Engineer: The target is a DUF1456 domain-containing protein from Cellvibrio.

Target sequence: MRTNDIFRKITQSLTLGNLQIQQLFALSAIDLNDKEIANLLKTDYQPGFEPMPDYVLLIFLNNLIEQQRGKKNDAEQEVIEKHAKISNNDVLKKLRIAYNLHEQQVRDALKLATIELTKSDLAALFRKPGHVHFKACDDELVLDFIEGLGLLLQQRQAGA

Starting minibinder: HLNFEGLSIDERRERFLARAASYLERRYGVPREAFYRHYRAGASSLRHDGREFSLSPLALADYARSPQ

Modelled complex:
Amino acid sequence: MRTNDIFRKITQSLTLGNLQIQQLFALSAIDLNDKEIANLLKTDYQPGFEPMPDYVLLIFLNNLIEQQRGKKNDAEQEVIEKHAKISNNDVLKKLRIAYNLHEQQVRDALKLATIELTKSDLAALFRKPGHVHFKACDDELVLDFIEGLGLLLQQRQAGA
Amino acid sequence: HLNFEGLSIDERRERFLARAASYLERRYGVPREAFYRHYRAGASSLRHDGREFSLSPLALADYARSPQ
């Protein structure tokens, strides 16, 4: 699975249009046009596919947090250099922060994607790497969470 | 480091471009004025010492996010 696949899943599940994507990248002075966005949303076999570097997805997610939560505090200000890597667990953490999800809401999002985890397995996904109980999030699980998050947020908008 | 806290979009772009320009100048000797001239003209690339440097948004991000 590529970084582009995560980016495409996020934009589809959260229903982010090109204008919203442009606005998020513009917070970091990355001025993408419609064609450049379309190329980042392609699968790797499509003509014009543009690989998304990990640090670009990190920028996007950090800017999503800024957009949803307001300005970053010192603990959320990170220097993102071009060699920075993103894990599936990082994607979970950043999306949880962006939408201010407590544990039960994370469980509700996963349940909307037909996934139920034990309390210990769920907690393990949010541990720091190197913790004895850390669990690496696989590709299917991160995509299922993103889909379930989109459904959860649609429910919040309808019932708010 | 590239910190945008409290800055307008124009100020963020100015800092971003300055960092990209500094990287190209320090690493490859590209004159800062040549970088800004090509950027303002909307050029897709610039040539310096027989090497071509892309000015696409992702290439600029790569320069600006490179270790200084």

All structures and outcomes here are computed predictions, not measurements.

The first candidate is R13→W. What happens when this arginine in the binder's first helix gives up its salt bridge with target D31?

Analyst: The edit is predicted to weaken binding greatly. No reliable bound arrangement emerges, which suggests that a bulky, neutral ring cannot replace the charge pair.

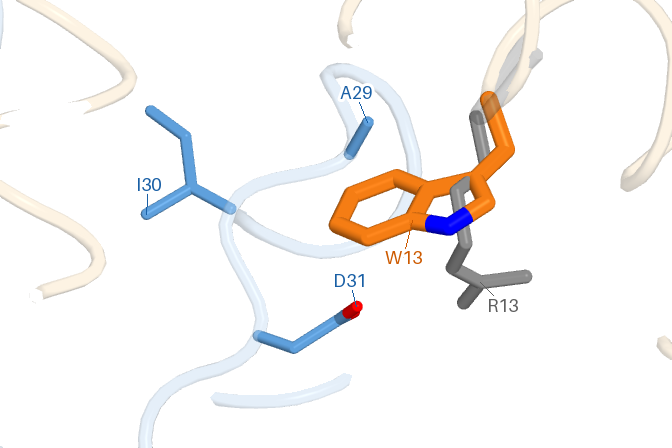
R13→W overlaid on the earlier pose near target A29, I30 and D31, with the old side chain gray, the new one orange and target residues blue. In every panel, a dashed line is a polar contact in that particular model; a bond that most other predictions lack is treated as absent in the text.

Engineer: What about N3→E, in the binder's opening loop, where asparagine only grazes target Q77?

Analyst: Predicted binding weakens. The glutamate finds no lasting partner, and binder H1 loses contact with target V79. Added negative charge may shift this loop on an acidic target.

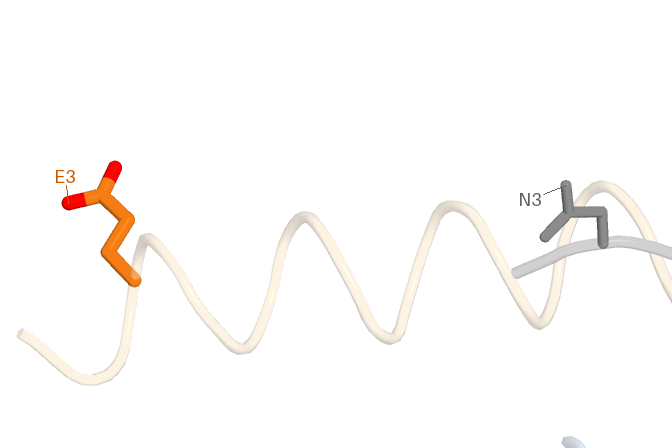
N3→E, with the old binder overlaid on the new pose and no target residue near enough to draw.

Engineer: Binder R12, in the first helix, hydrogen-bonds to the backbone of target L27 and forms a salt bridge with target E66. How does R12→M fare?

Analyst: It is predicted to weaken binding sharply, leaving the binder's placement uncertain. Methionine is long and flexible but lacks the charged, hydrogen-donating tip that probably anchors this position.

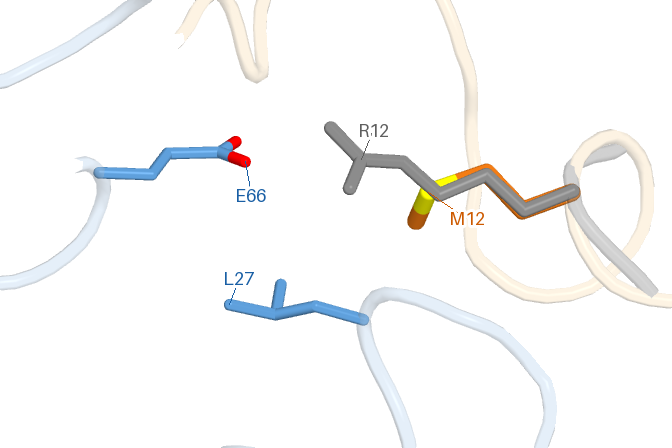
R12→M overlaid on the earlier pose, beside target L27 and E66.

Engineer: In the same helix, binder F16 rests against target A29. What does F16→I do?

Analyst: Binding is expected to be much weaker. Isoleucine still touches A29, but binder R12 loses its salt bridge, and binder R65 loses contacts with target I80 and E81. The shorter, branched side chain may change how the binder sits.

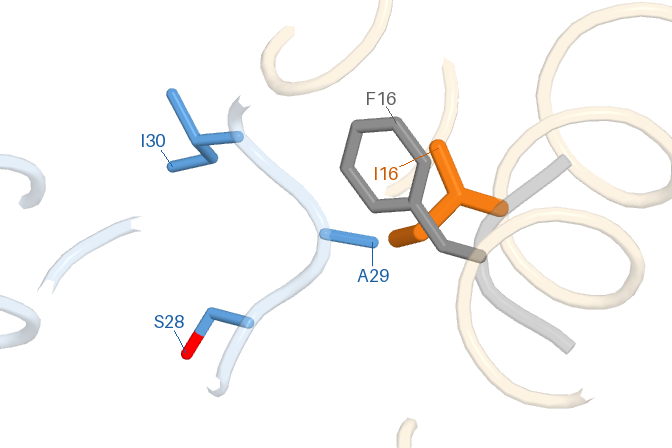
F16→I beside target S28, A29 and I30.

Engineer: Binder D62, in the third helix, has a backbone hydrogen bond with target Y55 and lies against target K82, forming a salt bridge. What about D62→M?

Analyst: That is predicted to weaken binding severely, and no convincing complex forms. Removing the negative charge opposite K82 is a likely cause.

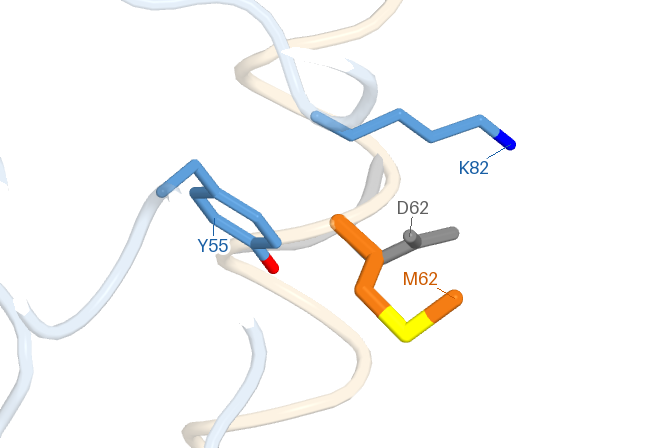
D62→M overlaid on the earlier pose, with target Y55 and K82.

Engineer: And P67→S, in the binder's tail, where proline just brushes target E81 and H83?

Analyst: Predicted binding falls steeply, with no dependable placement. Such faint contacts don't explain this, though proline's rigidity may help organize the tail.

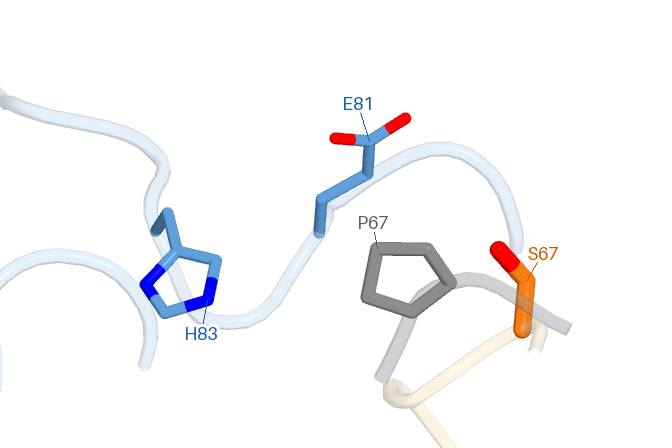
P67→S near target E81 and H83.

Engineer: R12→Q puts a polar side chain where the binder meets target E66 and the L27 backbone. What follows?

Analyst: This is predicted to weaken binding greatly, and the complex is poorly defined. Glutamine can donate hydrogen bonds, so polarity without arginine's reach and charge seems insufficient.

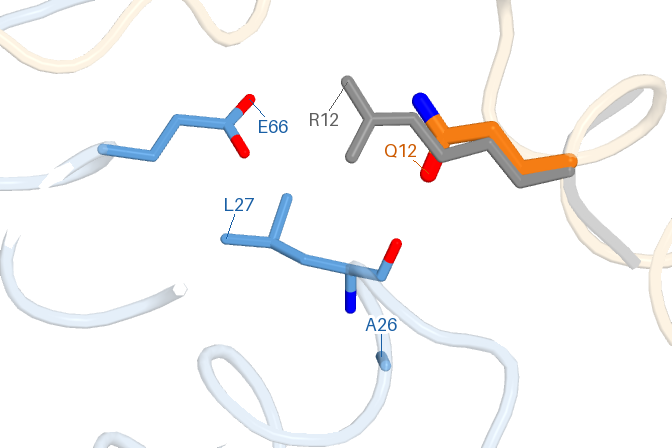
R12→Q overlaid on the earlier pose, near target A26, L27 and E66.

Engineer: How about R12→F, with a ring replacing that same partner of target L27 and E66?

Analyst: Modelled binding is far weaker, again without a credible placement. All three replacements remove the positive charge, pointing to the pairing with E66 as important.

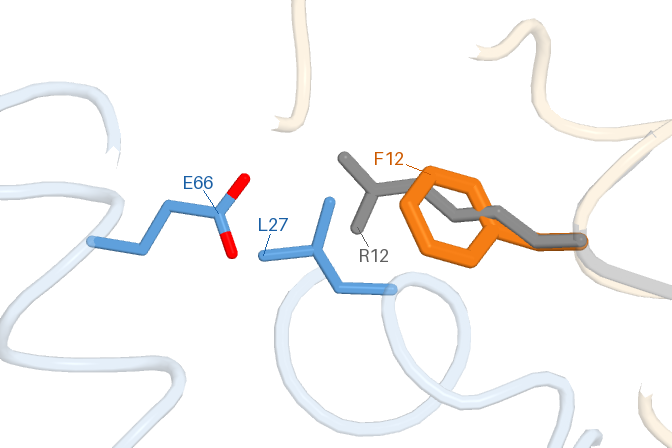
R12→F overlaid on the earlier pose, next to target L27 and E66.

Engineer: Binder I9, in the first helix, sits against target L27. What comes of I9→L?

Analyst: It is predicted to strengthen binding, and this candidate replaces the starting design as the current lead. Leucine keeps the L27 contact, while binder E5 no longer lies close to the like-charged target D74. Different branching may improve the fit and ease that repulsion.

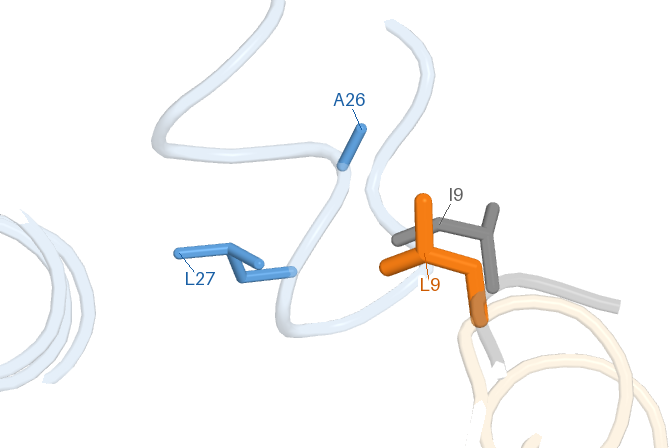
I9→L beside target A26 and L27.

Engineer: What if L9→A shortens that new leucine facing target L27?

Analyst: Compared with the current lead, predicted binding weakens greatly, and the binder has no clear seat. Alanine is probably too short to cover the hydrophobic surface that both leucine and isoleucine reach.

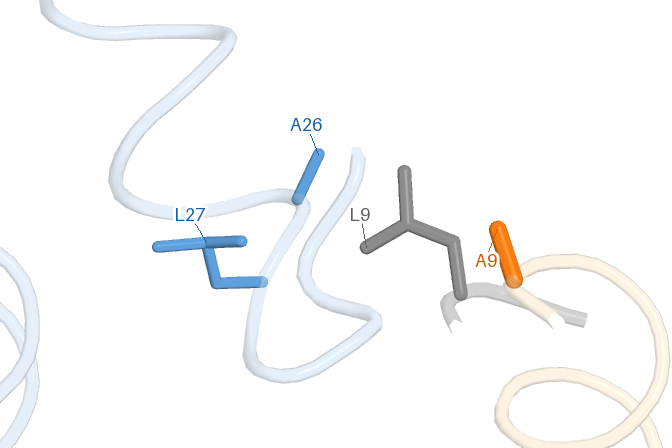
L9→A with target A26 and L27.

Engineer: Binder A61, in the third helix, nestles against target I30 and Y55. How does A61→F do?

Analyst: It is predicted to weaken binding drastically. No trustworthy complex emerges, plausibly because a space that suits a methyl group cannot hold a phenyl ring.

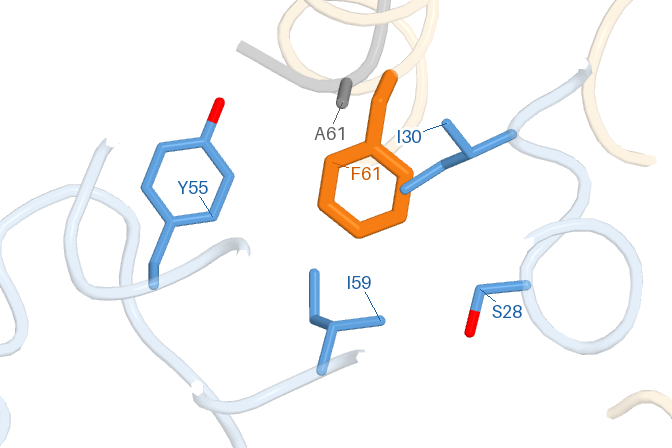
A61→F among target S28, I30, Y55 and I59.

Engineer: In the opening loop, binder F4 touches target S28. What does F4→L change?

Analyst: Predicted binding is about the same, so the current lead keeps F4. Leucine touches target E66 instead. Binder R13 gains contact with target A29, binder L58 trades target V56 for L32, and binder H1 leaves target V79. These gains and losses may cancel.

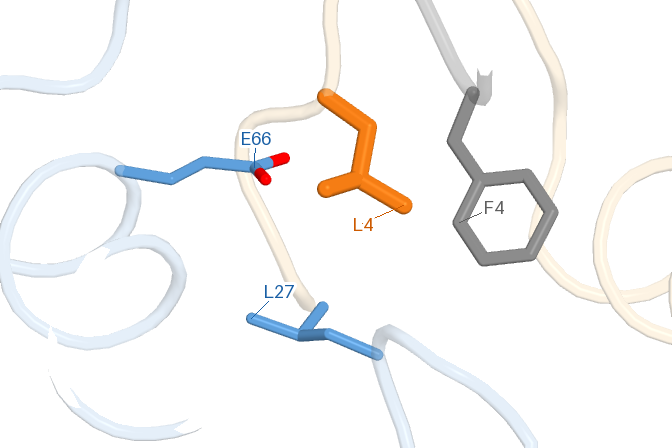
F4→L near target L27 and E66, with the old binder overlaid on the new pose.

Engineer: At the binder's N-terminus, H1 leans on target V79. What about H1→P?

Analyst: This is predicted to strengthen binding, and P1 joins L9 in the current lead. Proline still meets V79, and its nonpolar ring may suit valine better. Binder R65 loses its contact with target E81 and its backbone hydrogen bond with target K82, so contacts alone don't explain the gain.

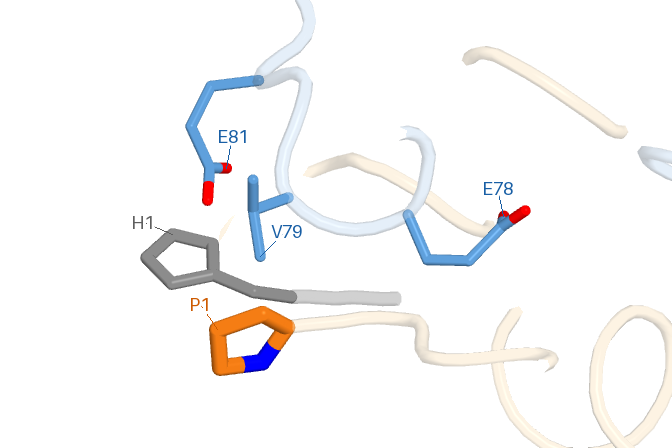
H1→P beside target E78, V79 and E81.

Engineer: Binder Y23, in the first helix, has no consistent contact with the target. What happens with Y23→F?

Analyst: Binding is predicted to weaken greatly, with no reliable bound position. Interface contacts offer no explanation; the lost hydroxyl might support the binder's own fold.

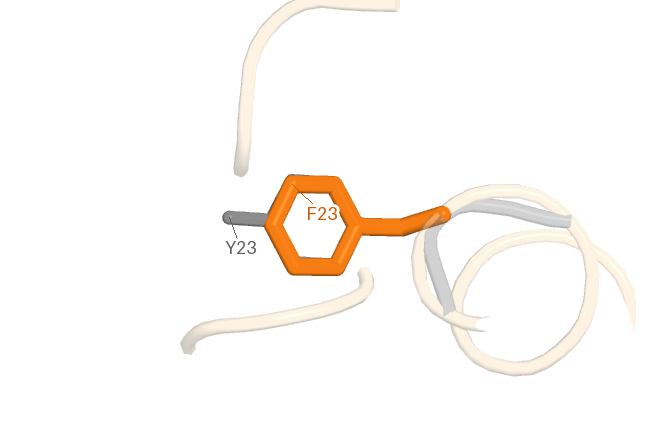
Y23→F overlaid on the earlier pose, with no target residue near enough to draw.

Engineer: D62→T changes the binder aspartate that meets target Y55 and pairs with target K82. How does a small polar residue fare?

Analyst: Expected binding is much weaker. Threonine keeps the backbone hydrogen bond with Y55 and adds another bond to it, but the K82 contacts vanish, and binder L58 leaves target E50. As with methionine, the missing negative charge is the likely problem.

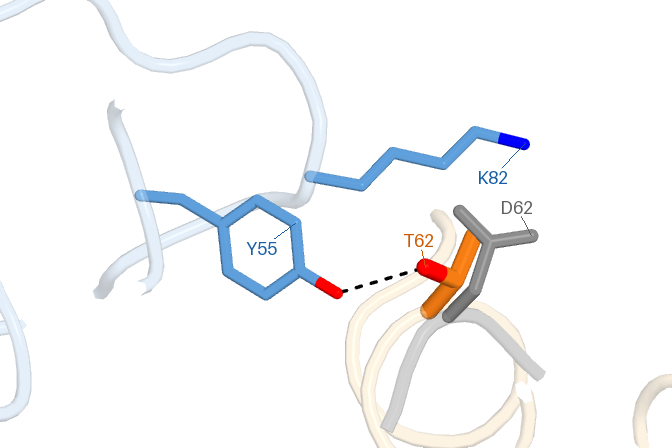
D62→T with target Y55 and K82.

Engineer: In the third helix, binder R65 lies against target Y55 and I59 and hydrogen-bonds to the backbone of target I80. What does R65→Y do?

Analyst: It is predicted to strengthen binding and is carried into the current lead. Tyrosine packs against all three residues, and its backbone hydrogen-bonds to that of target K82. Binder L58 gains target L32 and binder P67 settles against target H83, although binder S66 loses its K82 contacts. An aromatic ring probably suits this largely hydrophobic patch better than a charged side chain.

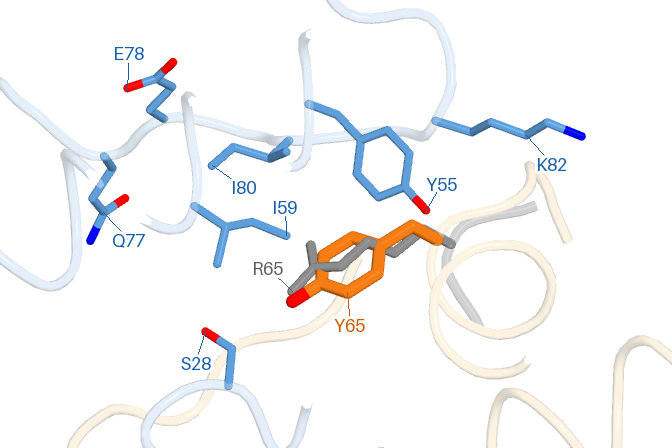
R65→Y amid target residues including Y55, I59, I80 and K82.

Engineer: And F16→Q, replacing the binder ring that rests on target A29?

Analyst: That is predicted to weaken binding sharply. Glutamine still touches A29 and hydrogen-bonds to its backbone, and binder R13 also reaches A29. However, binder P57 loses target L32, and binder E5 again approaches target D74. Together with the isoleucine result, this suggests that the ring's shape helps seat the binder.

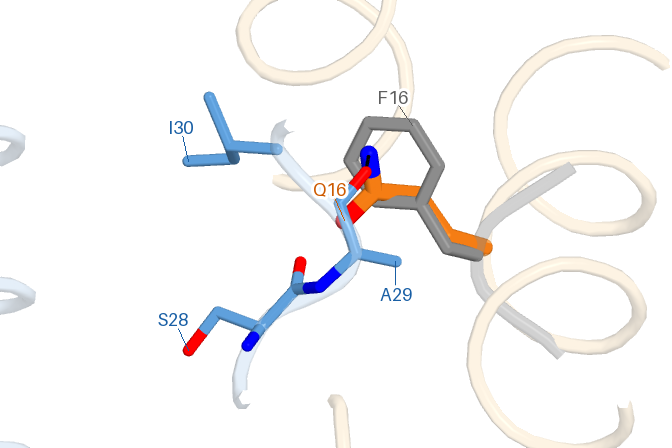
F16→Q beside target S28, A29 and I30.

Engineer: Which design comes out best overall?

Analyst: The one carrying I9→L, H1→P and R65→Y. It is predicted to bind far more strongly than the start, with a confidently modelled interface.

Final sequence: PLNFEGLSLDERRERFLARAASYLERRYGVPREAFYRHYRAGASSLRHDGREFSLSPLALADYAYSPQ

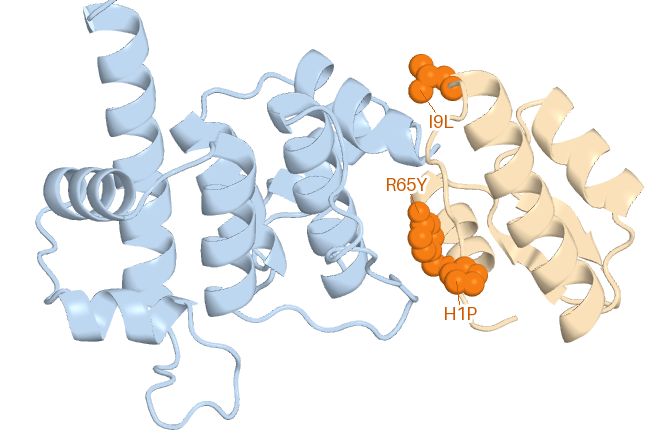
The whole final complex, with the target pale blue, the binder pale orange and side chains that differ from the start as orange spheres.

Engineer: What does this target want from a binder?

Analyst: The predictions favor charge pairs combined with closely fitted hydrophobic packing. In the binder's first helix, that means arginines at 12 and 13 for target E66 and D31, leucine at 9 against target L27, and phenylalanine at 16 on target A29.

In the third helix, they favor a small alanine at 61 against target I30 and Y55, aspartate at 62 for target K82, and tyrosine at 65 across target Y55, I59 and I80. Binder P57 and L58 add packing around target L32, though no edit tests them. In the loops, prolines are preferred at 1 and 67, beside target V79 and H83, while position 4 accepts phenylalanine or leucine.

The predictions argue against neutralizing the binder's salt bridges, shrinking position 9, crowding position 61, removing the ring at 16 or adding negative charge at 3. They also favor keeping binder Y23, despite its lack of steady target contact. An extra hydrogen bond, as at 16 or 62, does not appear to repay the loss of a fitting shape or charge.